# Minibinder interface with a bacterial endonuclease

Target, a bacterial endonuclease: MNLFEGAKRTHPSRRHPAAQHFANEVERDFAHLLDLYGLQWRYEPRDFVIARDERGRTTRSFRPDFYLPRLDLYVEITAMRQALVTQKNSKIRGFRALFPEVRLEVLYRRDLEDFFTRHGLALPECRPTQGA

Starting minibinder: MAEEELKRLLKELIRRLDELGEDTPEMKELKEYLKEVIFEIPEYPEEDIRALIKLAKFFKKILDSDAGKKSLSRFLMRTGAYQLREAIERIRKQ

All structures and binding changes described here are computational predictions, not experimental observations.

## Helices 3 and 4 and the loop between them

With S65D/Y82E/A87Y, the binder is predicted to bind better than the starting design, and this variant becomes the reference for comparison. On binder helix 3, Asp65 rests against target His119, which serine only grazed. On helix 4, Glu82 gives up tyrosine's contact with target Leu39 but forms a salt bridge with target Arg70, while Tyr87 makes no lasting contact. The pose also shifts, and no single substitution can be credited.

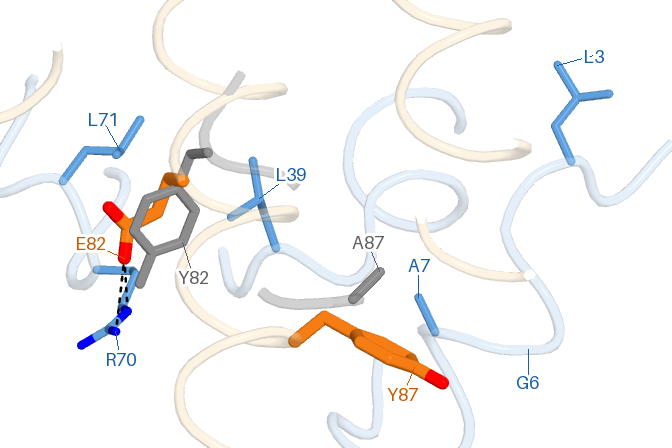
Y82E and A87Y with target Leu39, Arg70 and Leu71, showing old side chains in gray, new ones in orange and target residues in blue. Throughout, dashed lines are the polar contacts of just the one model drawn; the text goes by what most predictions agree on, which may be fewer bonds.

T79N/Q83E probably gives a much weaker binder and is set aside. In the reference, both helix 4 residues lie against target Tyr37, and Gln83 hydrogen-bonds to its backbone. The variant has no reliable pose. Added polarity and charge may suit this aromatic patch poorly.

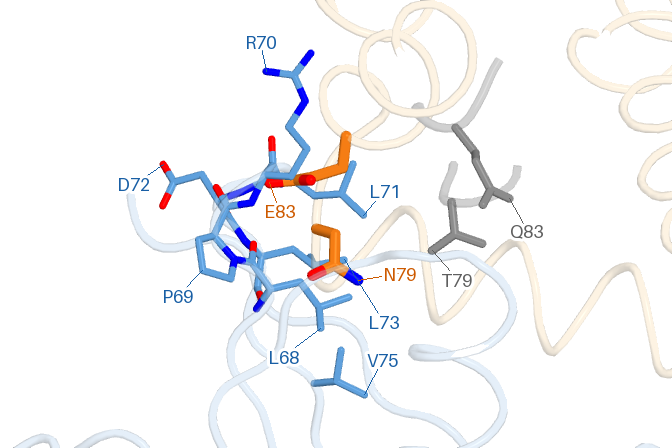
T79N and Q83E, overlaid on the reference pose, with target Leu68, Arg70, Leu71 and Leu73.

In the computational screen, K69R weakens binding, so lysine stays. Either side chain reaches from the binder's loop to target Asp111, and the contacts do not explain the loss.

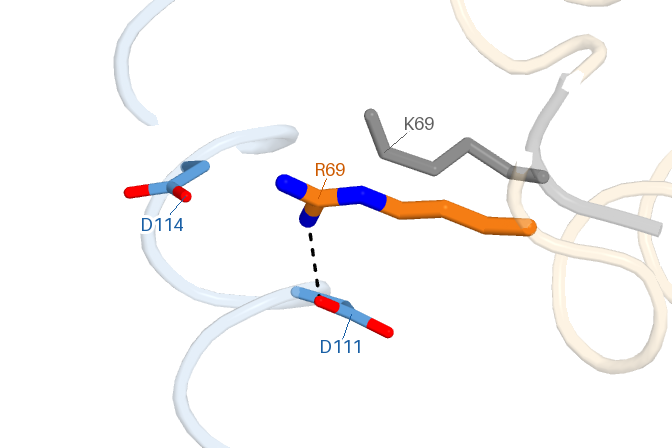
K69R with target Asp111 and Asp114.

If D65E is made, the reference is expected to remain the better binder by far. Binder Asp65 sits against target His119, whereas glutamate yields no dependable pose. The charge is unchanged, so the extra length may be the difficulty.

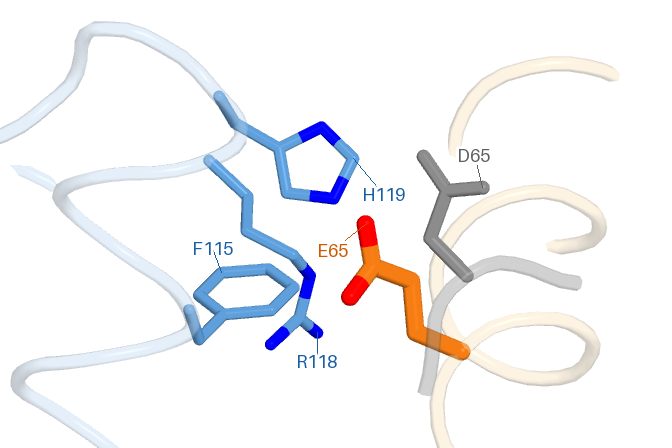
D65E, overlaid on the reference pose, with target Phe115, Arg118 and His119.

With L72K, predicted binding is much worse, and leucine is kept. Leu72 on binder helix 4 contacts target Asp111 and Phe115; with lysine, no convincing pose emerges. Despite the nearby acid, a charged group probably replaces nonpolar packing on the phenyl ring poorly.

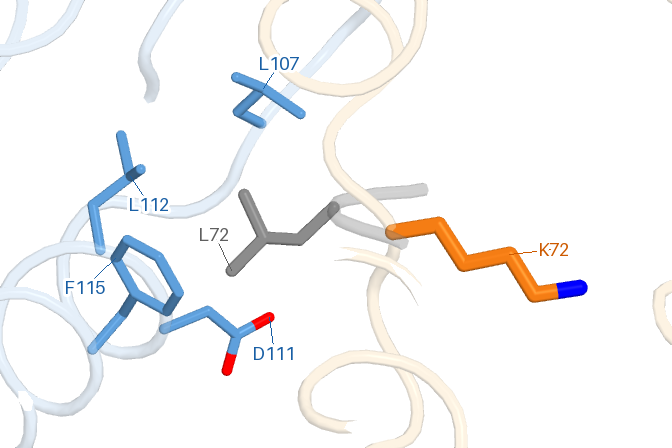
L72K, overlaid on the reference pose, with target Leu107, Asp111, Leu112 and Phe115.

D66N/S71A probably makes a much stronger binder and becomes the reference. On binder helix 3, Asn66 trades a salt bridge with target Arg118 for a hydrogen bond to target His119. On helix 4, Ala71 loses serine's hydrogen bond to the target Val106 backbone and only brushes that strand. Helix 3 also gains contacts with target Ala122, Leu123 and Pro124. The broader packing may outweigh the lost polar bonds, though the two substitutions cannot be separated.

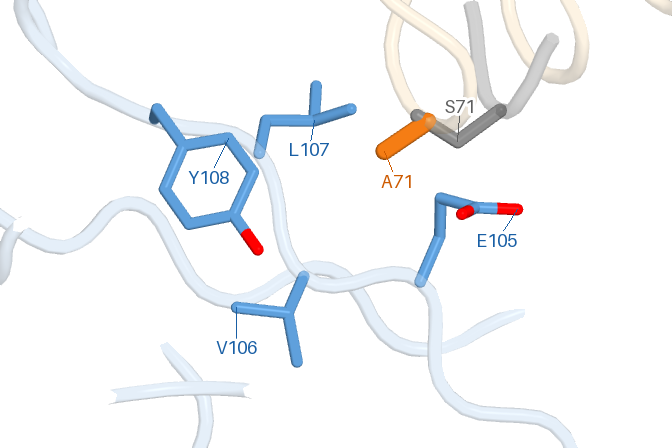
S71A with target Glu105, Val106 and Leu107.

## The patch around target Tyr37 and Leu39

E82F is predicted to strengthen binding and is carried forward. Binder Glu82 paired with target Arg70; phenylalanine instead lies against target Leu39, Arg70 and Leu71, as the original tyrosine did. Covering these leucines appears to be worth more than the salt bridge.

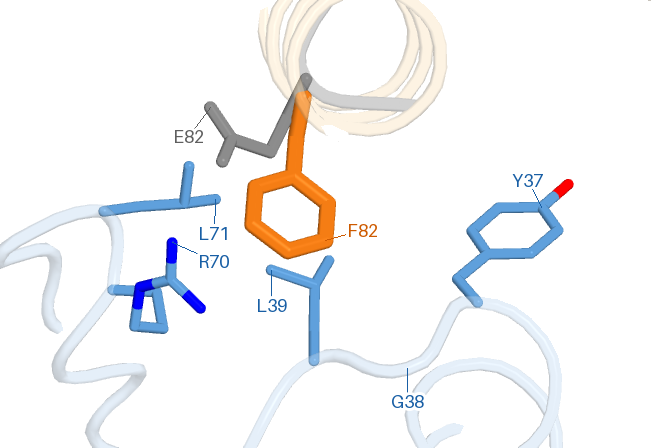
E82F with target Leu39, Arg70 and Leu71.

If F58Y goes ahead, the variant is expected to roughly match the reference, which is retained. On binder helix 3, either ring touches target Leu123 and Pro124. Tyrosine adds a hydrogen bond to target Tyr37, but contacts with target Ala122, Cys126 and Thr129 disappear, perhaps cancelling the gain.

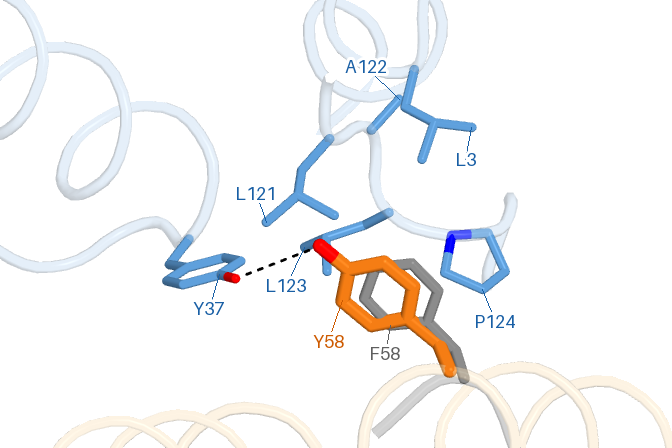
F58Y with target Tyr37, Ala122, Leu123 and Pro124.

## The target's tail and strand face

With D48N, the binder is predicted to bind less well, so aspartate stays. Asp48 on binder helix 3 hydrogen-bonds to the backbone of target Thr129, while asparagine merely skims target Pro128. The neutral amide may be a poorer acceptor, although binder Gln83 also loses its bond to target Tyr37.

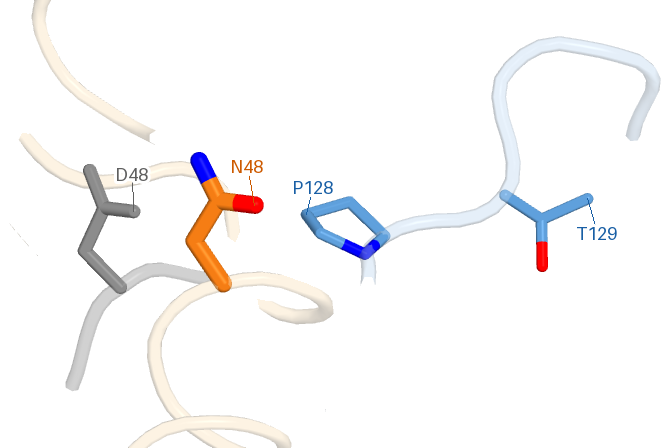
D48N with target Pro128 and Thr129.

R78I probably weakens binding greatly and is dropped. Arg78 on binder helix 4 lies across target Leu73 and forms a salt bridge with target Glu105, despite the like charge of target Arg103 nearby. Isoleucine keeps no stable contact, suggesting that this position needs reach and positive charge.

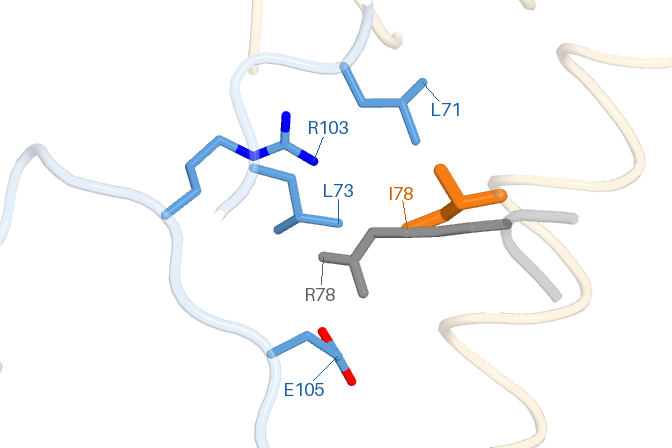
R78I with target Leu73, Arg103 and Glu105.

In the screen, E47L/N66T/Q94H sharply lowers predicted binding, leaving the reference unchanged. Binder Leu47 reaches target Gly131, where glutamate only grazed target Thr129. Binder Thr66 contacts target Phe115 in place of asparagine's hydrogen bond to His119, and the binder's terminal His94 loses glutamine's bond to the target Thr129 backbone. Either lost bond could contribute.

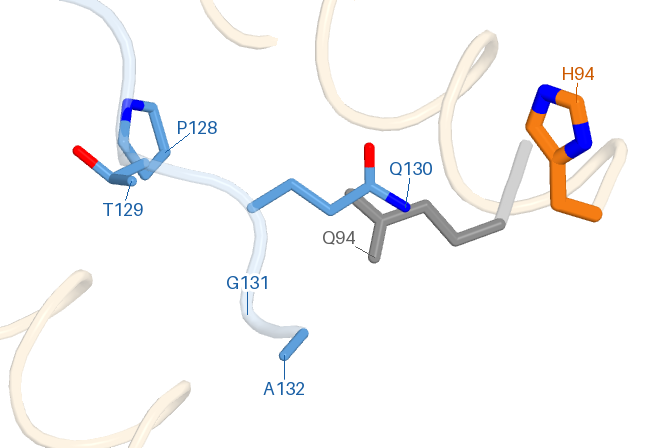
Q94H with the target's tail from Pro128 to Ala132.

If E26R/Q83E is made, the reference is expected to stay far ahead. On binder helix 2, Arg26 exchanges a salt bridge with target Arg103 for hydrogen bonds to the backbone of target Arg70 and Leu71. Binder Glu83 leaves target Tyr37 and touches only target Phe4. Both variants carrying Q83E fare badly, but neither isolates it.

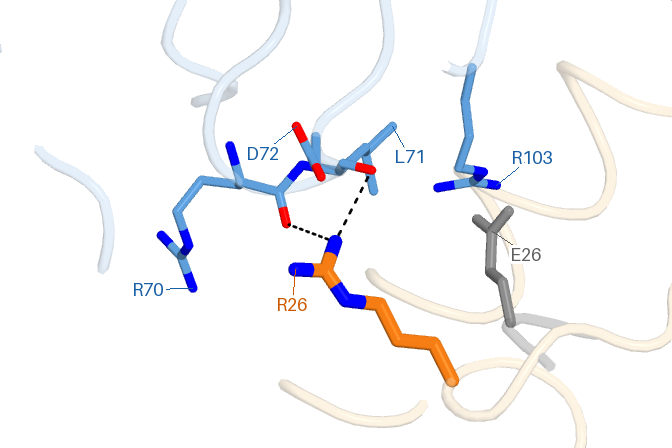
E26R with target Arg70, Leu71 and Arg103.

## The hydrophobic center

I62R/T79Y/F82V is probably a much poorer binder and is not kept. On binder helix 3, Arg62 loses isoleucine's packing against target Phe115 and His119. On helix 4, Tyr79 hardly reaches target Tyr37, unlike threonine, and Val82 loses all of phenylalanine's contacts. The pose shifts, plausibly because several packing sites are disturbed together.

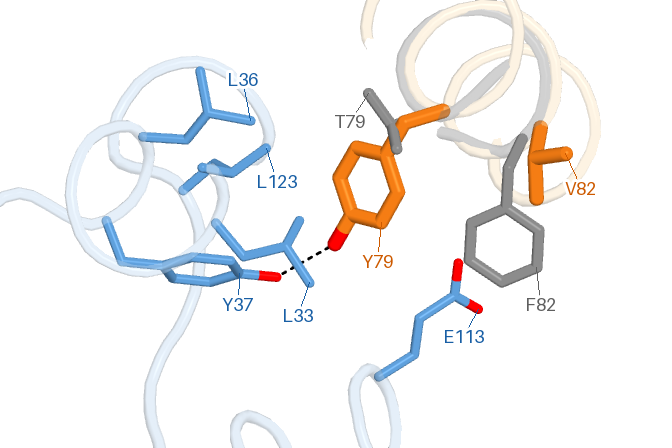
T79Y and F82V, with the reference binder overlaid on the variant's pose, and target Leu33, Leu36 and Tyr37.

T79A is predicted to strengthen binding and becomes the reference. Binder Ala79 keeps threonine's contact with target Tyr37 but not with Leu39. The pose shifts: binder Phe75 now reaches target Leu34 and binder Phe58 meets target Leu3, while some contacts with the target's tail are lost. A small side chain may let helix 4 seat better, consistent with the poor variants carrying asparagine or tyrosine here.

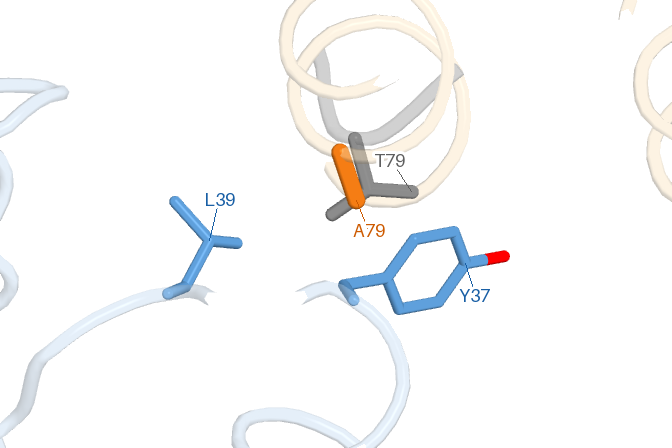
T79A with target Tyr37 and Leu39.

If I62L/F75M/Q83M goes ahead, the reference is expected to remain much the stronger binder. Binder Leu62 keeps its target partners Phe115 and His119, and binder Met83 adds target Leu123 to Tyr37. Met75, on binder helix 4, retains target Phe30 and Leu107 but trades Leu34 for Leu68 and Leu73. The pose shifts and the salt bridge from binder Glu26 to target Arg103 breaks. The contacts single out no cause.

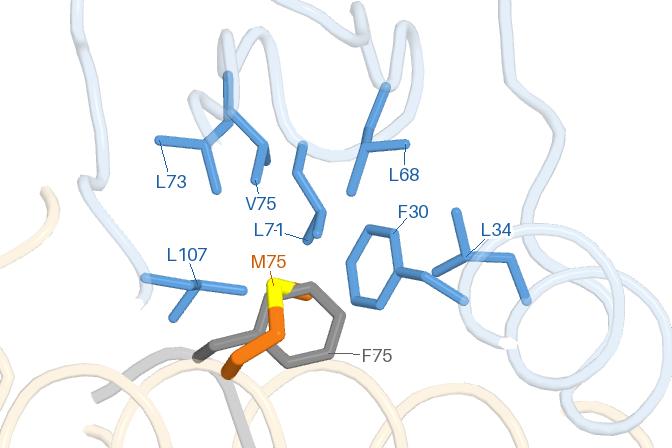
F75M with target Phe30, Leu34, Leu68, Leu73 and Leu107.

With F75W, predicted binding is much worse, so phenylalanine stays. Tryptophan keeps the ring's target partners and adds Leu39, Leu68 and Leu73. However, the pose shifts, separating binder Phe58 from target Leu3 and binder Asn66 from target Phe115. The larger ring may fill the pocket at the expense of the surrounding fit.

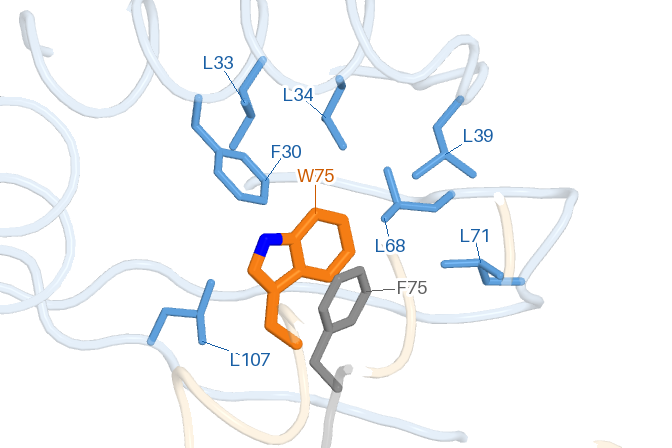
F75W with target Phe30, Leu34, Leu39, Leu68 and Leu107.

## What the target wants

The best design overall carries S65D/D66N/S71A/T79A/Y82F/A87Y relative to the start. It has a confidently modelled interface and is predicted to bind far better than the starting design.

Final minibinder: MAEEELKRLLKELIRRLDELGEDTPEMKELKEYLKEVIFEIPEYPEEDIRALIKLAKFFKKILDDNAGKKALSRFLMRAGAFQLREYIERIRKQ

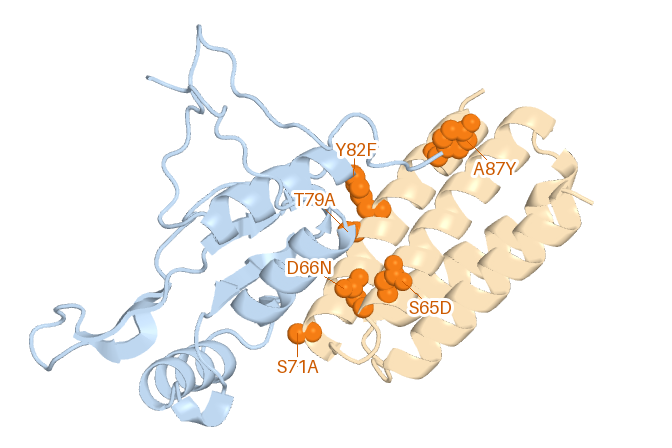
The whole final complex, with the target in pale blue, the binder in pale orange and side chains that differ from the start as orange spheres.

The predictions favor a hydrophobic face on binder helix 4, with side chains sized to their sites. Phe75 fits among target Phe30, Leu34 and Leu107, while binder Leu72 and Leu76, joined by Ile62 from helix 3, cover target Phe115. They also favor a small residue at binder position 79 against target Tyr37, and an aromatic ring at position 82 over target Leu39 and Leu71.

Around this center, the favored design pairs binder Arg74 and Arg78 with target Glu105, binder Glu26 with target Arg103, binder Glu86 with target Arg70, and binder Lys69 with target Asp114. Binder Asp65 and Asn66 supply short polar side chains beside target His119.

The predictions argue against lysine at binder position 72, tryptophan at 75, isoleucine at 78, glutamate at 65, arginine at 69 and asparagine at 48. Larger residues at 79 and glutamate at 83 also look unfavorable, though they appear only in combination with other substitutions.